Shaping a minibinder against translation initiation factor IF-3

The starting design is a 66-residue minibinder with two helices set against IF-3 from Mycoplasmatota, possibly a single domain of that protein.

Target sequence: MKRRLINDEINDEEMLVIDETGQKLGVLSKSDAIEKAYDKELDLVLIVPSQNNNPAICKIADYGKMLYEGKSRERESHKKQNVIKVKEIKVRPQVGENDLKWMAKNAITWLENNNQVKFKIKAFGRIGFKPEIINETYNKFLGLIGDIGKVQTPLKKITPVLYEATIVKNK

Starting binder: SELERIMRSLERIQSALQQQLYAVVNAQDDDEIDQEFQRRAIMALVRLLDRVLEAIEEVEEALENQ

Predicted starting complex, target first:
């Protein structure tokens, strides 16, 4: 069940927009508001729907962070939308097992909705020279996802400190 | 029922917070100090609306399971 409408899900053609810092941007068209959110790599989030001749109020925010902080696990159905979205998970090699389980649970949900998952390991310092630890974390994550996902691009070093794999829904 | 009474109370709180957010956003404020206060008030009201929305969803789920 969806908590808030975001981006193109919002039905209003114009709205009162508040940026990520709480500053008013005024009344913007939906397309201009989405563009401003996109330029900041954030989402346009519906806060107050239009009612009683009052315009809708929307906020530019990281919607994924809002859901996590609210402890909400609402799932959005993608049955009406065939757009494949890329979701990102970043961890350090020493990530706690409970944190990894939480991230894998989110990844399973995203994969079930036909999204791609980019799994990134950011390894600084001496850990960056210990591939067994990096591979152990990667294999643990894959084990937690199970048969729901398959590896499209195996884990590889993208920069001196960043490893990345791409996982897609298993057929 | 008690859950229905709680729901109506939550909806009244939500409406009051929404009206306060409209009032803060529509206030004219040219002073830098007042603008910082306004930004803080907006962010606080948005957080409170999120908390109320979570509570409403919890009560809705409880009503569906009655």
């Amino acid at each position: 069940m969806k908590r808030r409408l975001i981006n193109d899900e919002i039905n209003d053609e114009e709205m009162l927009v508040i940026d990520e810092t709480g500053q008013k941007l005024g009344v913007l068209s939906k397309s201009d508001a989405i563009e401003k959110a996109y330029d900041k790599e954030l989402d346009l989030v519906l806060i107050v729907p239009s009612q009683n001749n009052n315009p809708a109020i929307c906020k530019i925010a990281d919607y994924g962070k809002m859901l996590y902080e609210g402890k909400s696990r609402e799932r959005e159905s993608h049955k009406k939308q065939n757009v494949i979205k890329v979701k990102e998970i970043k961890v350090r090699p020493q990530v706690g097992e409970n944190d990894l389980k939480w991230m894998a649970k989110n990844a399973i949900t995203w994969l079930e909705n036909n999204n791609q998952v980019k799994f990134k390991i950011k390894a600084f310092g001496r850990i960056g020279f210990k591939p067994e630890i990096i591979n152990e974390t990667y294999n643990k994550f894959l084990g937690l996802i199970g048969d729901i996902g398959k590896v499209q691009t195996p884990l590889k070093k993208i920069t001196p400190v960043l490893y990345e794999a791409t996982i897609v829904k298993n057929k | 029922s008690e859950l229905e009474r709680i729901m109506r109370s939550l909806e009244r709180i939500q409406s009051a917070l929404q009206q306060q957010l409209y009032a803060v956003v529509n206030a004219q404020d040219d002073d830098e100090i007042d603008q910082e206060f306004q930004r803080r008030a907006i962010m606080a009201l948005v957080r409170l609306l999120d908390r109320v929305l979570e509570a409403i969803e919890e009560v809705e789920e409880a009503l569906e399971n009655q």

Binder helix 1 rests on target L16, K24, V48 and I57. Helix 2 runs past target I18, I47 and K59 and forms salt bridges with target R3 and R4. All structures and binding effects here are predictions, not measurements. Replacements are always in the binder, and target residues are marked as such.

Q: What do D50N and E57R do? D50 forms a salt bridge with target R4, and E57 with target R3.

A: The modelled interface holds level, so the start remains the running best. N50 hydrogen-bonds to target R4 and touches M66, while R57 only grazes target K2. The two salt bridges appear dispensable.

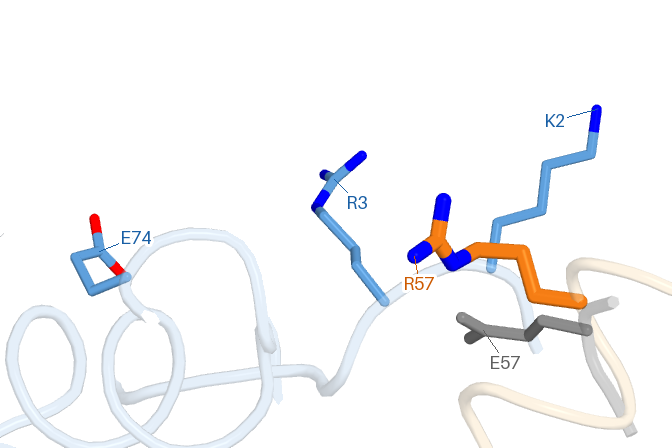
E57R near target K2, R3 and E74, with the old side chain gray, the new one orange and target residues blue. Only one of the repeated predictions is pictured each time, with dashes for its possible hydrogen bonds; the text counts only contacts that most of the models share.

Q: What about L53Q with E57N? L53 lies against target R3 and R4, and E57 pairs with R3.

A: The pair underperforms in silico and is dropped. N57 hydrogen-bonds to the target K2 backbone, but Q53 hardly reaches target R4. Lost nonpolar packing against the arginine stems may be the cost.

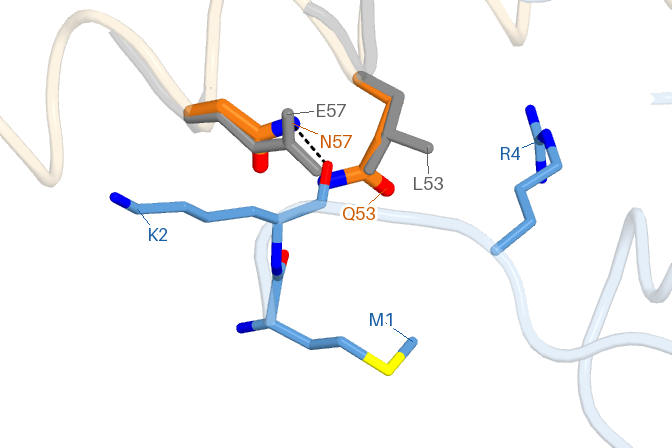
E57N and L53Q near target M1, K2 and R4, with the old binder laid onto the new pose.

Q: How does Y22R fare? Y22 touches target V48, N54, P55 and I57 and hydrogen-bonds to the P55 backbone.

A: The modelled interface improves, and R22 enters the running best. It hydrogen-bonds to the backbone of both target P49 and P55, still touching N54 and I57. Arginine's several donors plausibly suit this loop's carbonyls.

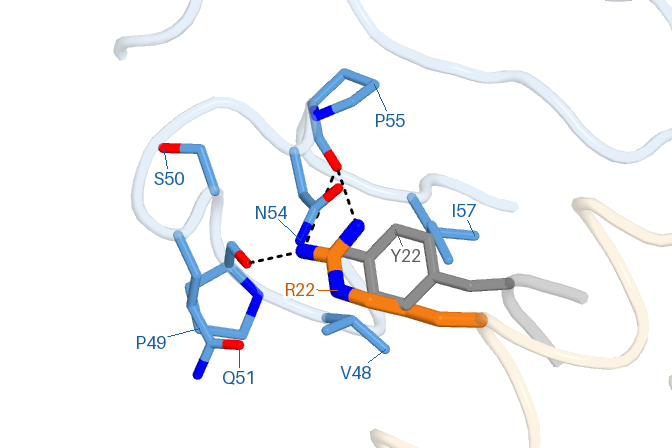
Y22R among target P49, N54, P55 and I57.

Q: What follows from D50F with E57N? D50 pairs with target R4, and E57 now leans on target K2.

A: This step outperforms the running best in silico, and both replacements are kept. F50 nestles among target R4, Y63, M66 and L67, while N57 bonds to the target K2 backbone. Covering that largely hydrophobic patch probably helps, though the two effects are not separated.

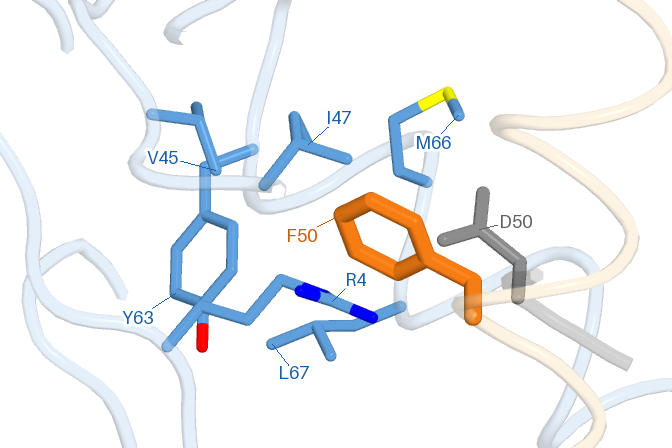
D50F beside target R4, Y63, M66 and L67.

Q: And L21V, Q28N and F50A? L21 grazes target I47, V48 and I57, Q28 has no lasting contact, and F50 covers the patch around target M66.

A: The modelled interface deteriorates, and the variant is set aside. The binder shifts, with V21 against target I47 and V48 and A50 scarcely reaching R4. Losing the ring is the likeliest cause.

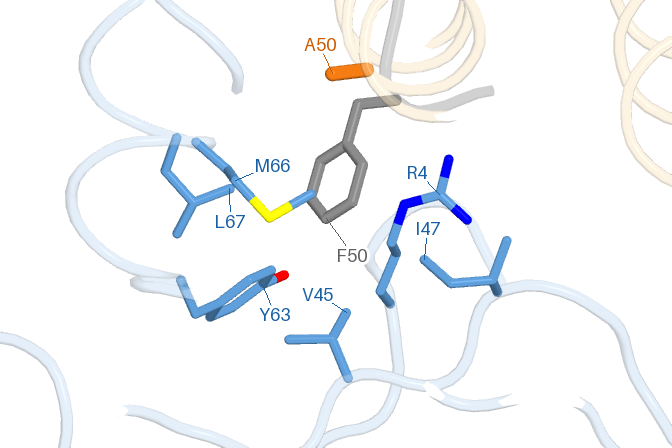
F50A with target R4, Y63, M66 and L67.

Q: What happens with R22L and F50Q? R22 bonds to the target P49 and P55 backbone, and F50 sits on the same patch.

A: Together they underperform in silico and are not kept. The pose moves. L22 still touches target N54 and I57 but has no side-chain donors, and Q50 offers only a hydrogen bond to target R4. Either loss could be responsible.

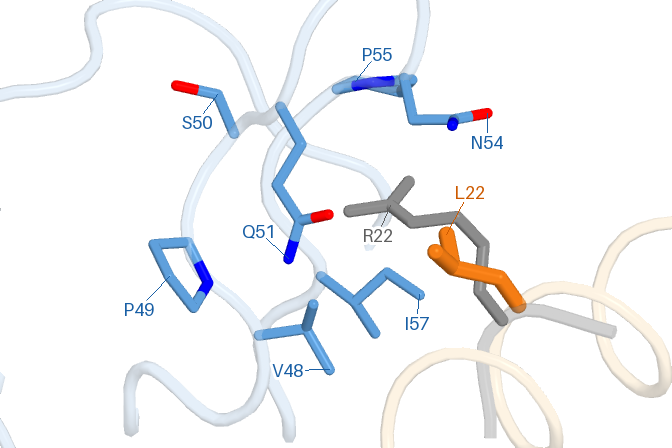
R22L near target P49, N54, P55 and I57.

Q: What do L21N and V25A change? L21 brushes target I47, V48 and I57, while V25 lies on target L16 and K24, its backbone bonded to K24.

A: The modelled interface deteriorates sharply, and both are discarded. No reliable pose emerges. A polar residue and a smaller one may leave helix 1 too little hydrophobic surface to seat itself.

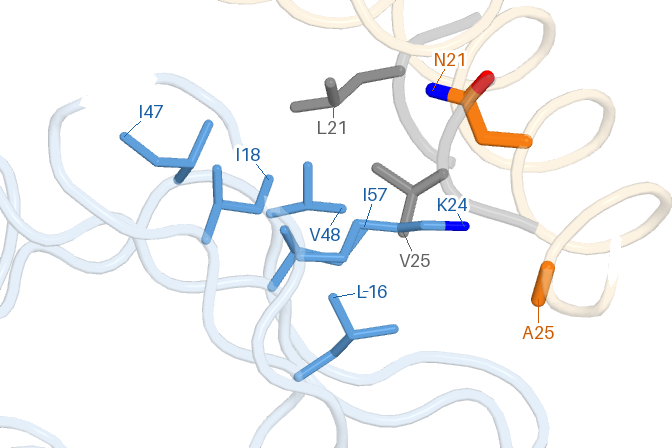
V25A and L21N near target L16, K24, I47 and I57, with the variant laid onto the earlier pose.

Q: How do M43L, V46I and L53M compare? M43 touches target G22 and K59, V46 target I47 and K59, and L53 target K2 and R4.

A: They match the running best in silico without displacing it. L43 meets target T21 and G22, I46 keeps valine's partners, and M53 lies along target R3 and R4. These conservative swaps seem to preserve similar packing.

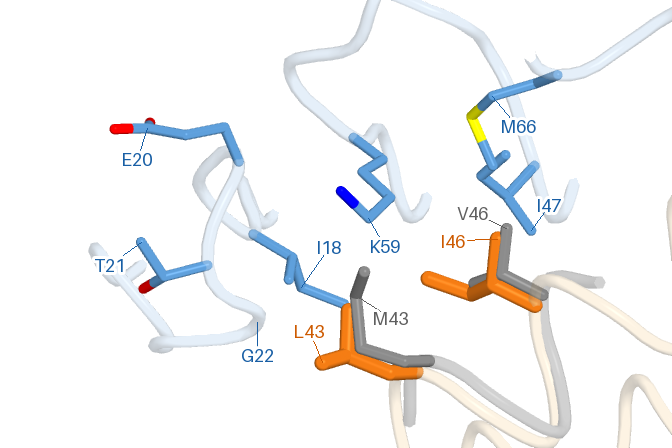
V46I and M43L near target T21, G22, I47 and K59.

Q: What if V46I and L53M come with I56Q? V46 and L53 sit as before, and I56 has no stable target contact.

A: The modelled interface improves, and all three join the running best. I46 stays on target I47 and K59, M53 spans target K2, R3 and R4, and Q56 reaches K2. Fuller coverage of the target's N-terminus may explain it. The comparison with the previous step points toward Q56, but M43 is also retained here.

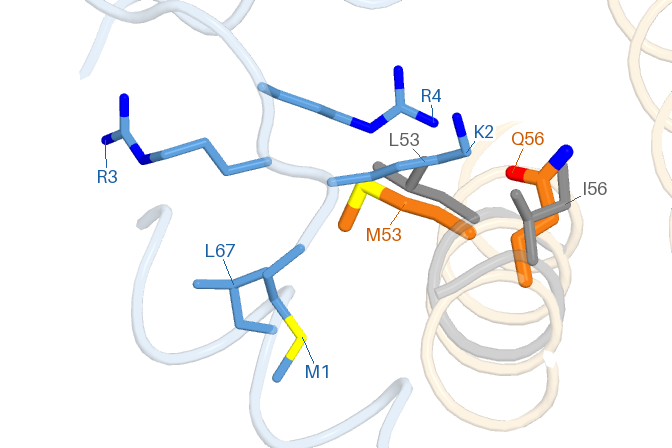
L53M and I56Q along target K2, R3 and R4.

Q: What comes of A27D, R51K and Q56L? A27 skims target K24, R51 rests on target G70, and Q56 on target K2.

A: The variant underperforms badly in silico and is dropped. Its placement is too uncertain to read contacts from. Leucine may suit the charged surroundings of target K2 poorly, but no single replacement can be blamed.

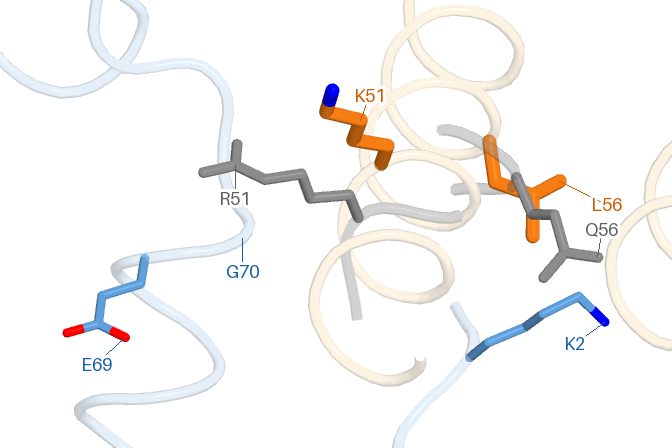
R51K and Q56L near target K2, E69 and G70, with the variant laid onto the earlier pose.

Q: What does E58R do? E58 forms a salt bridge with target R75.

A: The modelled interface is essentially unchanged, and E58 stays. R58 finds no lasting partner, so this salt bridge probably contributes little.

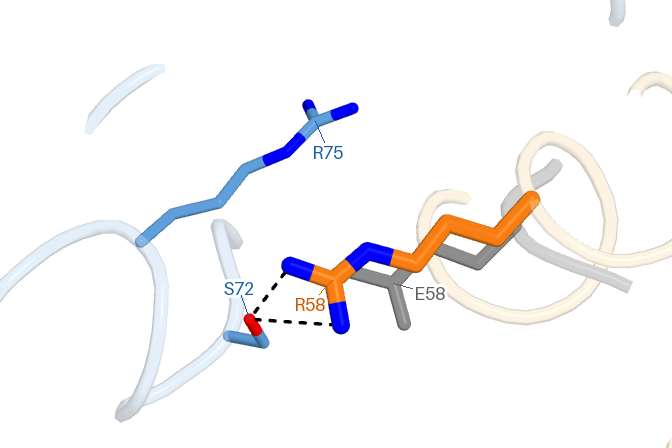
E58R near target S72 and R75.

Q: How about F50Y, Q56S and E60Q? F50 touches target R4, I47, Y63, M66 and L67, Q56 meets target K2, and E60 forms a salt bridge with K2.

A: A large deterioration of the modelled interface rules the set out. Y50 loses target Y63 and L67, and neither S56 nor Q60 keeps a contact. The added hydroxyl may fit the hydrophobic patch poorly, though the loss of contact with target K2 could matter too.

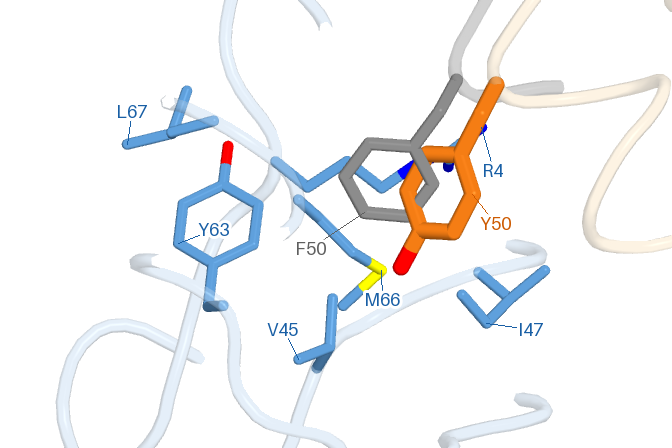
F50Y among target R4, I47, Y63, M66 and L67.

Q: What is the effect of Q38R with L63M? Q38 hydrogen-bonds to target K24, and binder L63 has no regular contact.

A: The result is a tie in silico, and neither is adopted. R38 puts a positive charge near target K24, while M63 remains uninvolved. Flexible side chains and nearby water may soften the repulsion.

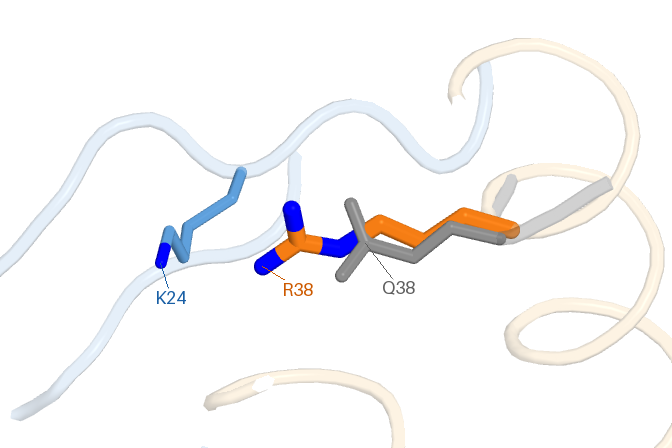
Q38R beside target K24.

Q: What happens on reverting with R22Y? R22 bonds to the target P49 and P55 backbone and touches N54 and I57.

A: Tyrosine underperforms in silico, so arginine stays. Y22 makes both backbone bonds here and adds packing on target V48 and P55, while binder E58 loses target R75. These contacts do not explain the drop, but two direct comparisons now favor arginine.

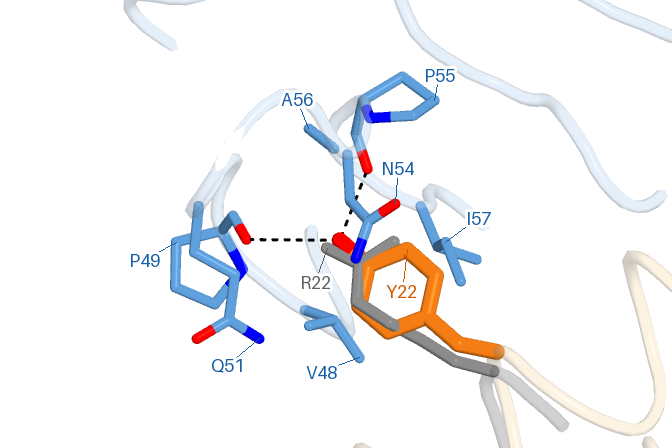
R22Y among target V48, P49, N54, P55 and I57.

Q: Where does Q18E lead? Q18 lies against target V48.

A: It draws level in silico, and Q18 remains. E18 makes the same contact, suggesting that shape matters more than charge here.

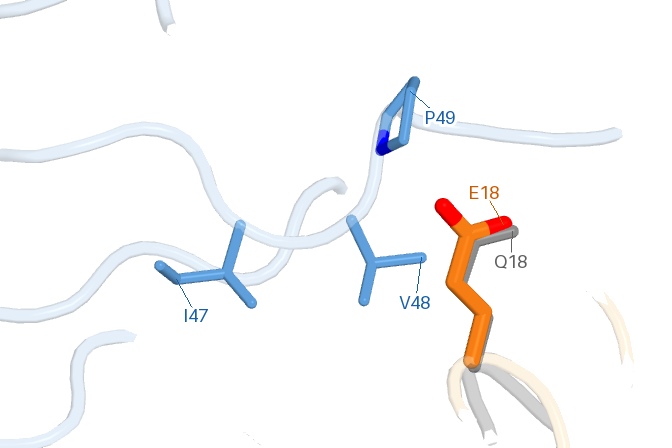
Q18E near target I47, V48 and P49.

Q: And E54D? E54 touches target G70 and K71.

A: The modelled interface neither gains nor loses appreciably, so E54 stays. The shorter D54 keeps only target K71, and the G70 contact seems expendable.

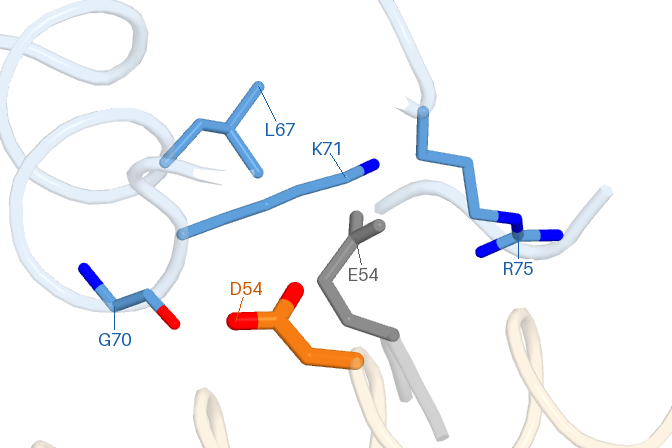
E54D near target G70 and K71.

Q: What do L21Y, L49K and E60R bring? L21 rests on target I57, the L49 backbone hydrogen-bonds to target R4, and E60 pairs with target K2.

A: They underperform by a wide margin in silico and are discarded. The binder has no dependable pose. Tyrosine may crowd helix 1, and the new positive charges may be repelled by the target's basic N-terminus.

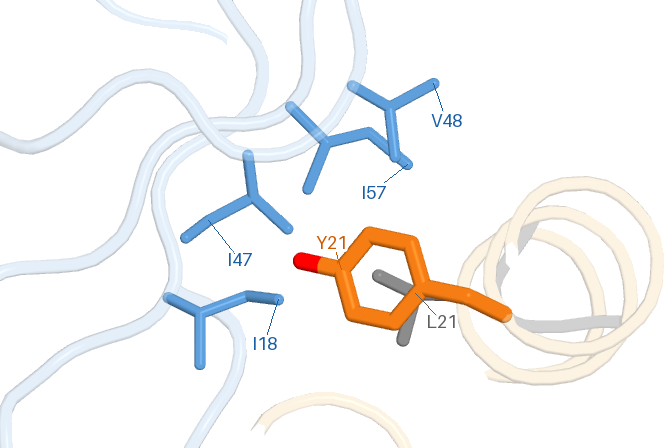
L21Y near target I18, I47, V48 and I57, with the variant laid onto the earlier pose.

Q: How does M43N fare? M43 contacts target G22 and K59.

A: Little changes in silico, and M43 is retained. N43 hydrogen-bonds to the target T21 backbone, perhaps offsetting the lost packing.

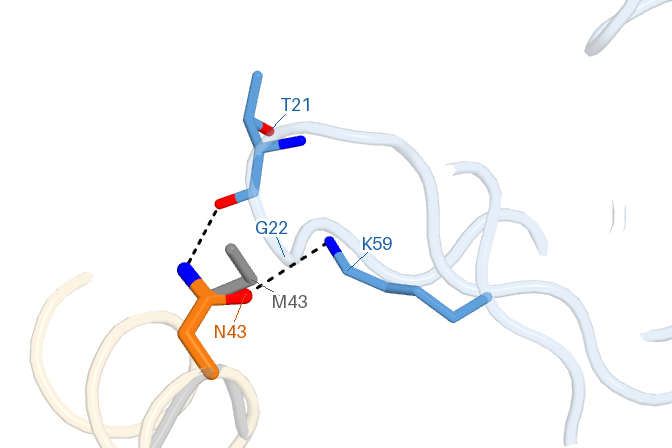
M43N near target T21, G22 and K59, with the old binder laid onto the new pose.

Q: What does E60A do? E60 forms a salt bridge with target K2.

A: The modelled interface holds steady, and the running best stands. A60 has no lasting contact, so losing this bridge alone probably does not explain the earlier setbacks involving position 60.

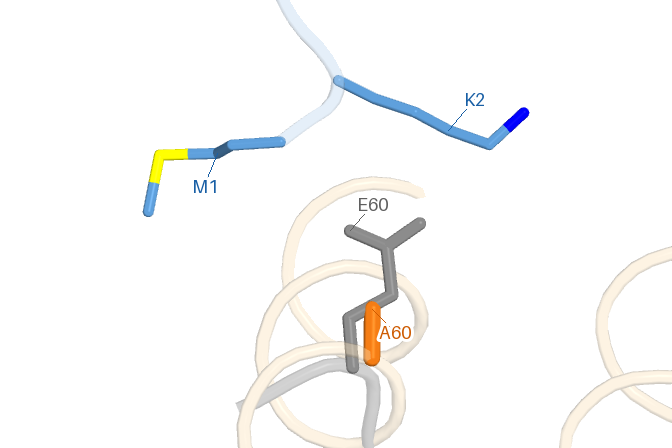
E60A near target M1 and K2.

The overall best design carries Y22R, V46I, D50F, L53M, I56Q and E57N. It far outperforms the start in silico, with a confidently predicted interface.

Final binder: SELERIMRSLERIQSALQQQLRAVVNAQDDDEIDQEFQRRAIMALIRLLFRVMEAQNEVEEALENQ

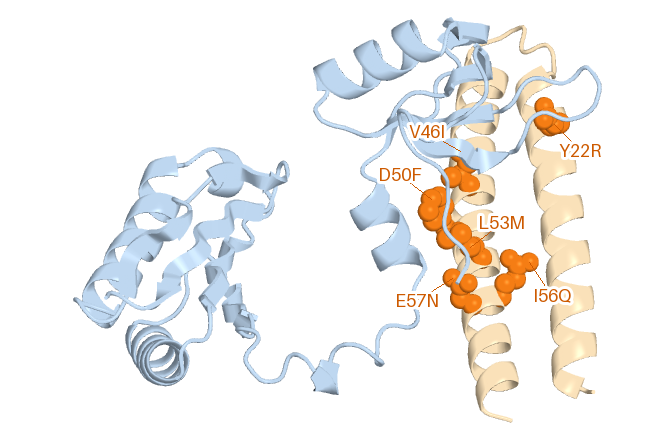
The final complex, with the target pale blue, the binder pale orange and the side chains that differ from the start as orange spheres.

On helix 1, the predictions favor arginine at binder position 22, facing the target P49 and P55 backbone, with moderately sized hydrophobic residues at 21 and 25 over target I57 and L16. On helix 2, they favor a branched hydrophobic residue at 46 against target I47 and phenylalanine at 50 on target Y63, M66 and L67. Along target K2 to R4, they favor nonpolar packing from 53 and neutral amides at 56 and 57. Apart from position 22, these preferences rest on grouped replacements.

Binder positions 18, 38, 43, 54, 58 and 60 each tolerate a change, and individual salt bridges appear to add little. The predictions argue against variants that shrink or add polarity to position 50, strip or crowd the hydrophobic face of helix 1, or give up the packing along the target's N-terminus.